Scientist: The surface this antibody Fv covers is a run of helices and loops, with a hydrophobic patch flanked by acidic side chains, on an acyl-CoA dehydrogenase family protein from Eubacteriales.

The target sequence is MQFTEDQQMIQQLARDFAESELAPIAAEIDQEERIPKEIIEKMAEIGFTALNVPEEYGGPGLDTVCKVLVVSELARQCASTAEVIAVHTLVNDIFLKHGTEAQKQKYLTAAVEGKIGAFALTEAGAGSDAAAAKTKAVV

The starting design is VH: EVQLVESGGGLVQPGGSLRLSCAASGFYLLLTIIHWVRQAPGKGLEWVAGILAFNSKTYYADSVKGRFTISADTSKNTAYLQMNSLRAEDTAVYYCARGLFAAQPFLKYWGQGTLVTVSS VL: DIQMTQSPSSLSASVGDRVTITCRASQFVNIYYLAWYQQKPGKAPKLLIYGDFSLASGVPSRFSGSGSGTDFTLTISSLQPEDFATYYCQQLYSTSPTFGQGTKVEIK

Backbone model:
Amino acid sequence: MQFTEDQQMIQQLARDFAESELAPIAAEIDQEERIPKEIIEKMAEIGFTALNVPEEYGGPGLDTVCKVLVVSELARQCASTAEVIAVHTLVNDIFLKHGTEAQKQKYLTAAVEGKIGAFALTEAGAGSDAAAAKTKAVV
Amino acid sequence: EVQLVESGGGLVQPGGSLRLSCAASGFYLLLTIIHWVRQAPGKGLEWVAGILAFNSKTYYADSVKGRFTISADTSKNTAYLQMNSLRAEDTAVYYCARGLFAAQPFLKYWGQGTLVTVSS
Amino acid sequence: DIQMTQSPSSLSASVGDRVTITCRASQFVNIYYLAWYQQKPGKAPKLLIYGDFSLASGVPSRFSGSGSGTDFTLTISSLQPEDFATYYCQQLYSTSPTFGQGTKVEIK
């Protein structure tokens, strides 16, 4: 399968991030079922919390292939982190397809910052343990 | 650490051209929008241009459309502003800036600026 | 383009004063797309407030934002010596993010 040049660049970005930021701590993340806040912040800054978010809501407007490539590269180093990003992206898709304009403006802009989906469930629900459990149940 | 360093400013005659560079470090340029913001002496901030490096989608202020071209080279982690047909009113300190999150333009990270003077 | 009009253009105040700066947009701006910046002479601007009136990291709690629709306000509850600067609002709602013309806060 041949990917476009843009898709290859996204794949390499995700590979580099996973190798440098996730691989060193992957066992700890998996064992504790918790992603450090600073890793969530880095993923938001790089754009991984906005994979399917259109530009009008602050996302980069990536295609579906780019989303799959990012999740796949994260999973090579840390399955738990990849699962959290995949569920977060699914929640974003639900708002895109079914949300009112007010809901989309509120929740998708927050999702880009890393606050919605699994991360927002942590803030709204009951902390990291409950968010990890809810994340697994949605998948 | 996230850093942005502008270069390429200087004195140029009206009608001339100049190319500014914005060298980025501490982050990957690809999924961010890099912005150019200028400030004429004693004046306020004026947004000039932006580029999303991933797909080279560009945005320009009306005051510079057709004269300025923003570009990015992801292999060098650098953005550029090509300025043509320069006018005296283009005299300003030019900043490059990056948003706090992904493509959002909450401009958290700024360079130190580079001065462009358009004078005969 | 969405025009952002700040008022006042300048003000004089004393340490301890409550300072209010307004920003009016030419059309609707969602509150998640409004930012405020502080700039001191010779320095790059510093992000103060972003998103849903969130304070940027390291910004003191005396700064706050409010407003909706076309009318937005930056408030400094008790002015400090380091707060004498020029303040800018910025809308990020359109593809051409525009700044207000600035409000200079000076020592009285």

How do they meet, numbering each chain sequentially?

Colleague: Every structure and outcome here is computed, with no experiment behind it. Heavy Tyr28, Leu30, Leu31, Leu52 and Phe54 cover a patch that includes target Met9, Ile10, Leu13, Pro60 and Leu62. Heavy Lys57 and Tyr59 bond to target Glu55, CDR-H3 lies across target Ala44, Gly58 and Glu113, and CDR-L1 meets the helix carrying target Gln105.

Scientist: What happens with heavy Asn55 to Gly and light Tyr33 to Asn?

Colleague: That variant is predicted to bind more tightly and becomes the parent. Heavy Asn55 only grazes target Glu55, whereas glycine makes a backbone hydrogen bond to target Asp6, perhaps helped by its flexibility. Light Asn33 hydrogen-bonds to target Gln105 but gives up the tyrosine's packing and its bond to the target Glu56 backbone. Heavy Ala103 gains a backbone bond with target Gly58, light Asn30 meets target Gln105, and heavy Tyr109 loses its bond to target Glu45. Neither mutation can take sole credit.

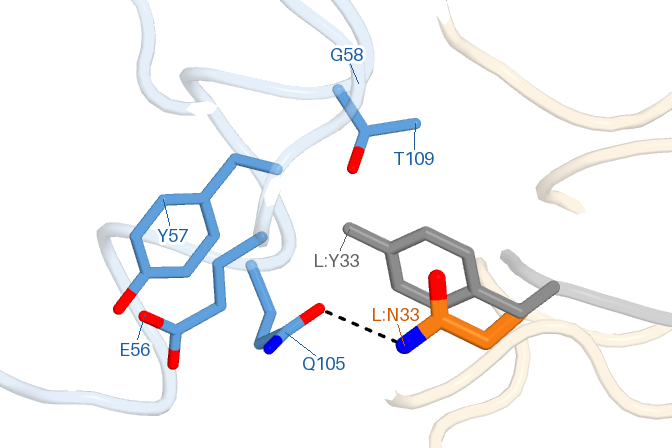
Light Tyr33 to Asn near target Glu56, Gln105 and Thr109, with the old side chain gray, the new one orange and the target's residues blue. Each close-up shows one of several predicted models, with close polar atoms joined by dashes; the discussion ignores those that don't recur across predictions.

Scientist: And heavy Phe106 to Asn?

Colleague: It comes out ahead in the prediction and is carried forward. This CDR-H3 phenylalanine only brushes target Glu113, and asparagine makes no lasting contact, so the contacts don't explain the gain.

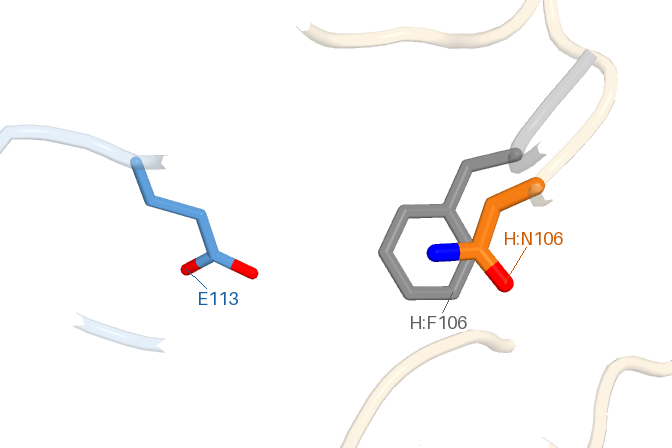
Heavy Phe106 to Asn, shown with target Glu113.

Scientist: What about heavy Tyr59 to His, heavy Tyr109 to Pro and light Asn30 to Gln?

Colleague: The predicted effect is strongly negative, so the parent stays. In the parent, heavy Tyr59 hydrogen-bonds to target Glu55, heavy Tyr109 skims target Glu45, and light Asn30 rests against target Gln105. The variant has no reliable binding arrangement to compare. Histidine might fall short of the glutamate, or proline might distort CDR-H3.

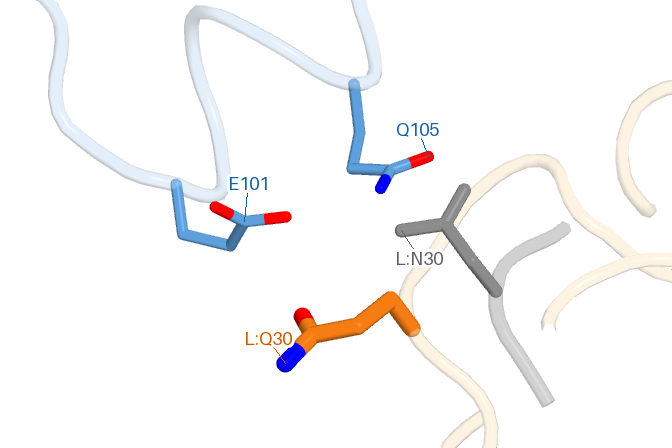
Light Asn30 to Gln, with target Glu101 and Gln105.

Scientist: Suppose we combine heavy Leu31 to Phe, heavy Phe54 to Gln and light Asn30 to Asp.

Colleague: That is predicted to bind more weakly than the parent. Heavy Phe31 stays in the hydrophobic patch but trades target Pro60 for Ile46. Heavy Gln54 keeps target Leu62 while losing Asp6 and Cys66, and heavy Gly55 loses its bond, although heavy Leu30 now reaches target Asp6. Light Asp30 still meets target Gln105. Putting a polar amide on a largely nonpolar surface is one plausible cost.

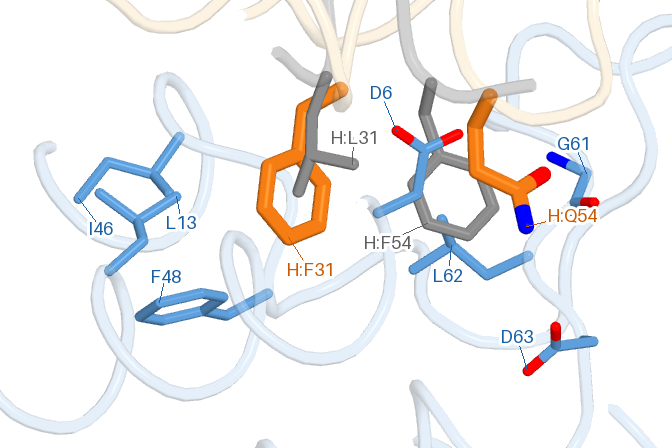
Heavy Leu31 to Phe and Phe54 to Gln, among target Asp6, Leu13, Ile46, Phe48 and Leu62.

Scientist: How does heavy Tyr28 to Phe fare?

Colleague: It is predicted to be tolerated, with essentially no change, and the parent keeps tyrosine. The ring still lies against target Leu13 but loses Ile46, suggesting that the hydroxyl adds little.

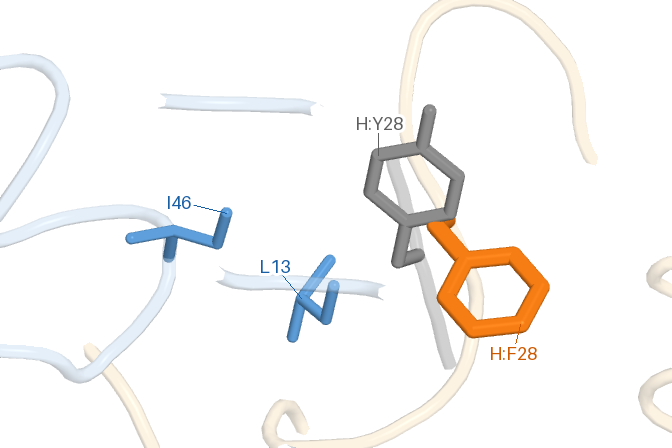
Heavy Tyr28 to Phe beside target Leu13 and Ile46.

Scientist: Take heavy Leu30 to Gly, heavy Ala103 to Leu and light Tyr32 to Phe.

Colleague: The variant falls far behind the parent in the prediction. Glycine strips away the side chain covering target Met9 and Ile10. Heavy Leu103 reaches target Pro60 but loses the backbone bond with target Gly58, perhaps because its bulk holds the loops apart. Light Phe32 keeps target Lys106 and swaps Gln105 for Thr109. Any of these could contribute.

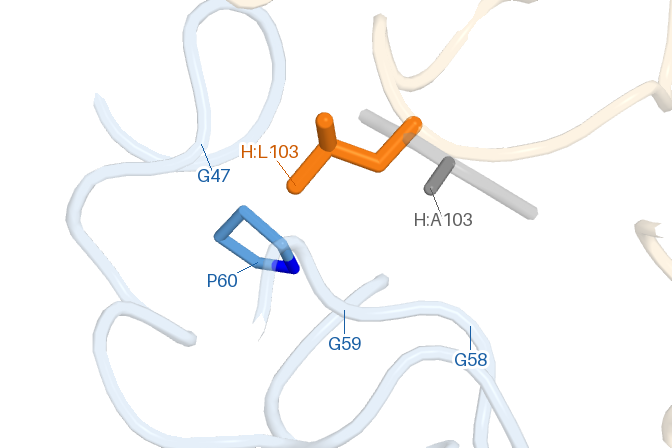
Heavy Ala103 to Leu by target Gly58, Gly59 and Pro60.

Scientist: What of heavy Leu30 to Arg, light Tyr32 to Asp and light Asn33 to Ile?

Colleague: Together they are predicted to bind worse, and none is kept. Heavy Arg30 forms a salt bridge with target Asp6 but leaves Ile10, and heavy Gly55 loses its bond to that aspartate. Light Asp32 gives up the ring's packing against target Gln105 and Lys106. Light Ile33 makes only glancing contact, as the asparagine does in this parent. Even another salt bridge, from light Asp52 to target Lys115, apparently can't offset the losses.

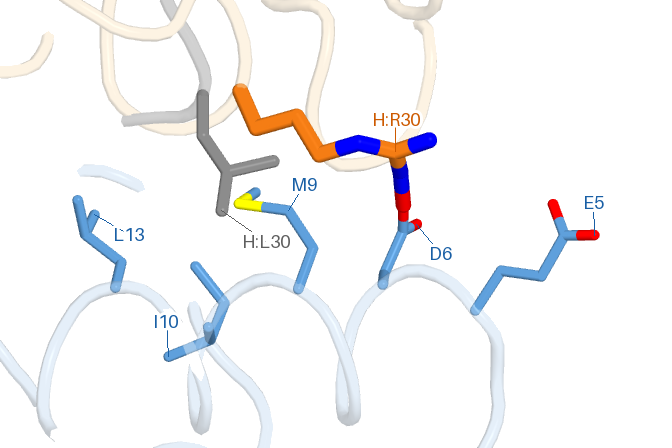
Heavy Leu30 to Arg near target Asp6, Met9 and Ile10.

Scientist: And heavy Phe54 to Gly, heavy Tyr109 to Phe and light Tyr50 to Arg?

Colleague: That combination is predicted to be highly damaging, so the parent stands. Without the ring, heavy position 54 loses target Leu62 and Cys66, and the neighbouring Gly55 bond goes too. Heavy Phe109 loses a faint contact with target Glu45. Light Arg50, in the framework, turns a marginal contact with target Glu113 into a salt bridge, but the uncovered hydrophobic surface probably matters more.

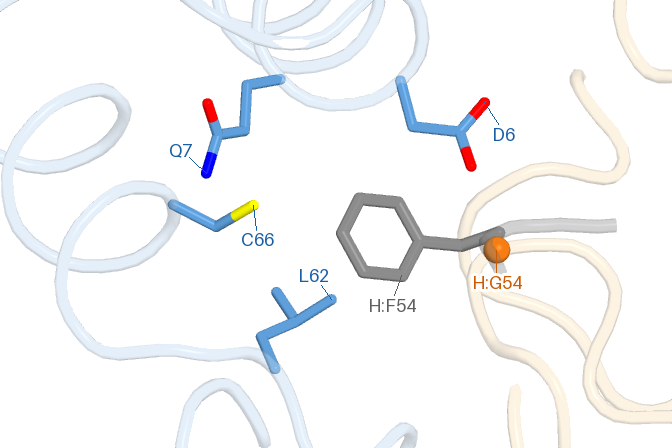
Heavy Phe54 to Gly, with target Asp6, Leu62 and Cys66.

Scientist: How about heavy Ala103 to Gly with light Asn30 to Asp?

Colleague: The predicted effect is negative, and both are dropped. Heavy Gly103 keeps the backbone bond with target Gly58 but loses alanine's contact with Gly59. Light Asp30 stays against target Gln105, adding negative charge near an acidic target. The missing methyl, the charge or both could be responsible.

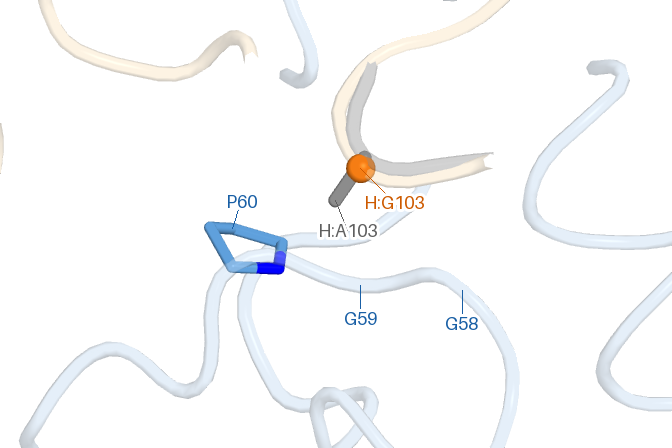
Heavy Ala103 to Gly alongside target Gly58, Gly59 and Pro60.

Scientist: What does light Asn30 to Ile do alone?

Colleague: It is predicted to bind much more weakly, so asparagine stays. Isoleucine keeps target Gln105 and adds Glu101, so lost contact isn't the explanation. A branched hydrophobic group may suit these polar neighbours poorly. Since the glutamine and aspartate variants also trail, albeit with other mutations, asparagine's particular size and neutrality may matter.

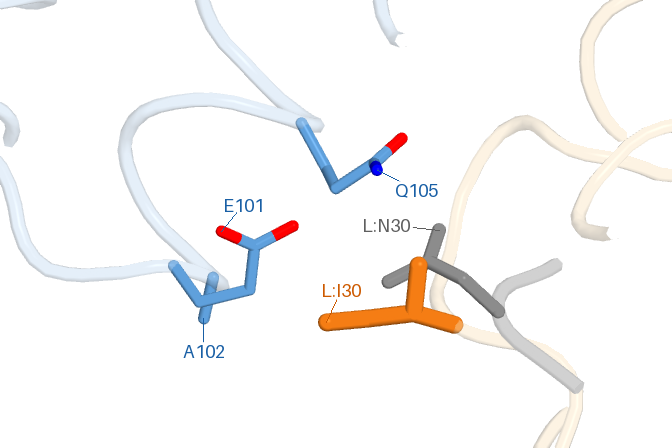
Light Asn30 to Ile near target Glu101, Ala102 and Gln105.

Scientist: Consider heavy Leu31 to Val and heavy Leu52 to Phe.

Colleague: The pair comes out far behind in the prediction and is discarded. Heavy Val31 keeps target Leu13 and picks up Ile46, but loses Ile10, Gly47, Phe48, Pro60 and Leu62. Heavy Phe52 touches target Glu55 and Pro60, just as leucine does. Valine seems too short to fill the patch, though crowding by the new ring is also possible.

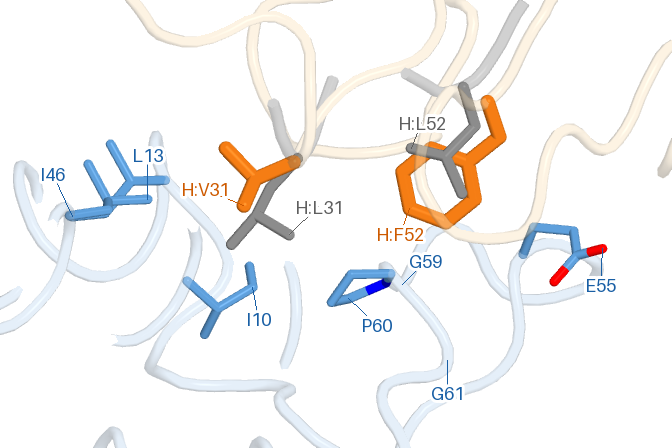
Heavy Leu31 to Val and Leu52 to Phe, with target Ile10, Leu13, Ile46, Glu55 and Pro60.

Scientist: What about heavy Lys57 to Arg, heavy Phe101 to Tyr and light Asn33 to Arg?

Colleague: This variant is predicted to bind better and becomes the parent. Heavy Lys57 has only fleeting contacts by this stage, whereas arginine forms a salt bridge with target Glu55 and hydrogen-bonds to the backbone of target Pro60 and Gly61. Heavy Tyr101 retains the packing against target Ala44, Glu45 and Glu113 and adds a hydrogen bond to Glu41. Light Arg33 replaces weak contacts with bonds to target Gln105, Thr109 and the Glu56 backbone. Far-reaching hydrogen-bond donors plausibly suit this oxygen-rich surface, though their individual shares are unknown.

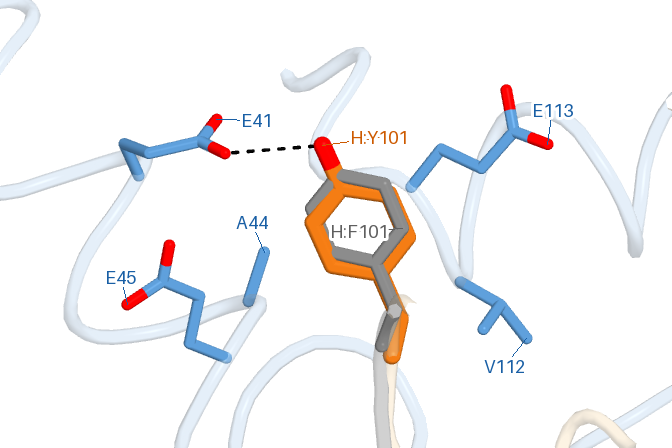
Heavy Phe101 to Tyr among target Glu41, Ala44, Glu45 and Glu113.

Scientist: From there, what of heavy Leu30 to Met, heavy Tyr101 to Met and light Arg33 to Met?

Colleague: Predicted binding is much worse, and the parent is retained. Heavy Met30 preserves contact with target Met9 and Ile10. But heavy Met101 loses target Glu41, light Met33 loses arginine's hydrogen bonds, and light Tyr32 slips off target Gln105. Methionine has length but no donor group, which likely counts for more than a new salt bridge between heavy Arg98 and target Glu45.

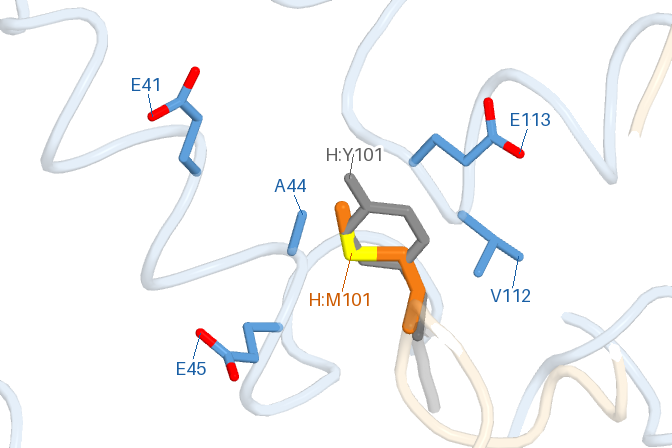
Heavy Tyr101 to Met, with target Glu41, Ala44, Glu45 and Glu113.

Scientist: And heavy Phe54 to Leu, heavy Tyr101 to Gly and heavy Ala103 to Leu?

Colleague: The predicted effect is severely negative against the parent. Heavy Leu54 loses target Cys66, heavy Gly101 gives up nearly all the tyrosine's contacts, and heavy Leu103 again lacks the bond with target Gly58. Heavy Leu31, Arg57 and Gln104 also shed contacts, suggesting wider loosening despite the heavy Arg98 salt bridge reappearing.

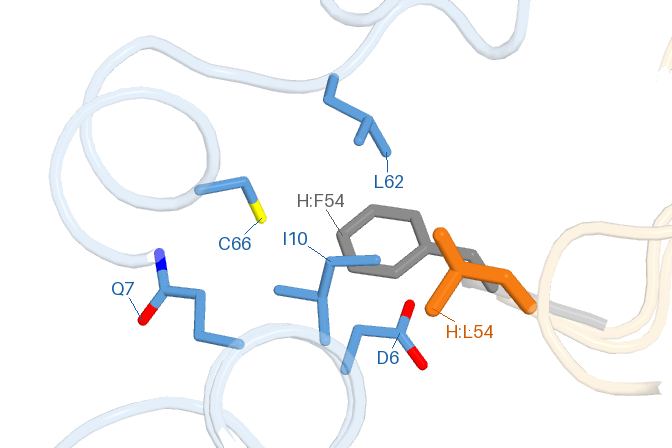
Heavy Phe54 to Leu near target Asp6, Leu62 and Cys66.

Scientist: Which design is best overall?

Colleague: The one with heavy Gly55, Arg57, Tyr101 and Asn106 and light Arg33. It is predicted to bind far better than the start, with a confidently modelled interface.

Its sequence is VH: EVQLVESGGGLVQPGGSLRLSCAASGFYLLLTIIHWVRQAPGKGLEWVAGILAFGSRTYYADSVKGRFTISADTSKNTAYLQMNSLRAEDTAVYYCARGLYAAQPNLKYWGQGTLVTVSS VL: DIQMTQSPSSLSASVGDRVTITCRASQFVNIYRLAWYQQKPGKAPKLLIYGDFSLASGVPSRFSGSGSGTDFTLTISSLQPEDFATYYCQQLYSTSPTFGQGTKVEIK

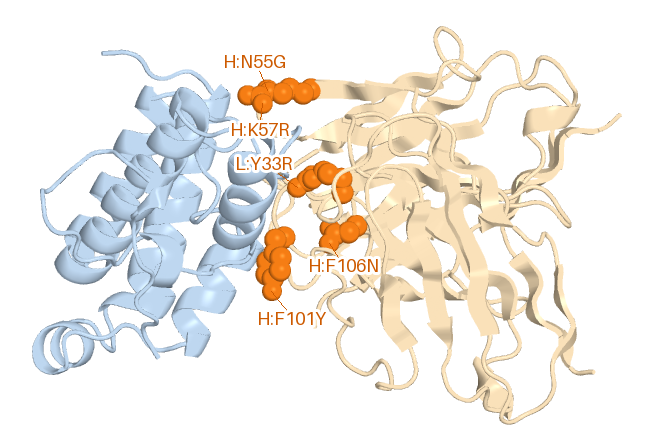
The whole final complex, with the target pale blue, the binder pale orange and the side chains that differ from the start as orange spheres.

Scientist: So what does this target want from a binder?

Colleague: The predictions favor a well-filled hydrophobic patch, with heavy Leu30, Leu31 and Phe54 covering target Met9, Ile10, Leu13 and Leu62, and either tyrosine or phenylalanine at heavy 28. Around it they favor hydrogen-bond donors: heavy Arg57 and Tyr59 at target Glu55, heavy Tyr101 at target Glu41, and light Arg33 at target Gln105. Small heavy Gly55 and Ala103 appear to allow backbone bonding, while asparagine is preferred at heavy 106 and light 30.

They disfavor isoleucine at light 30 and, judging from combined mutations, shrinking the hydrophobic side chains, enlarging heavy Ala103 or removing those donors. No variant that gains a salt bridge while giving up substantial packing comes out ahead in the prediction.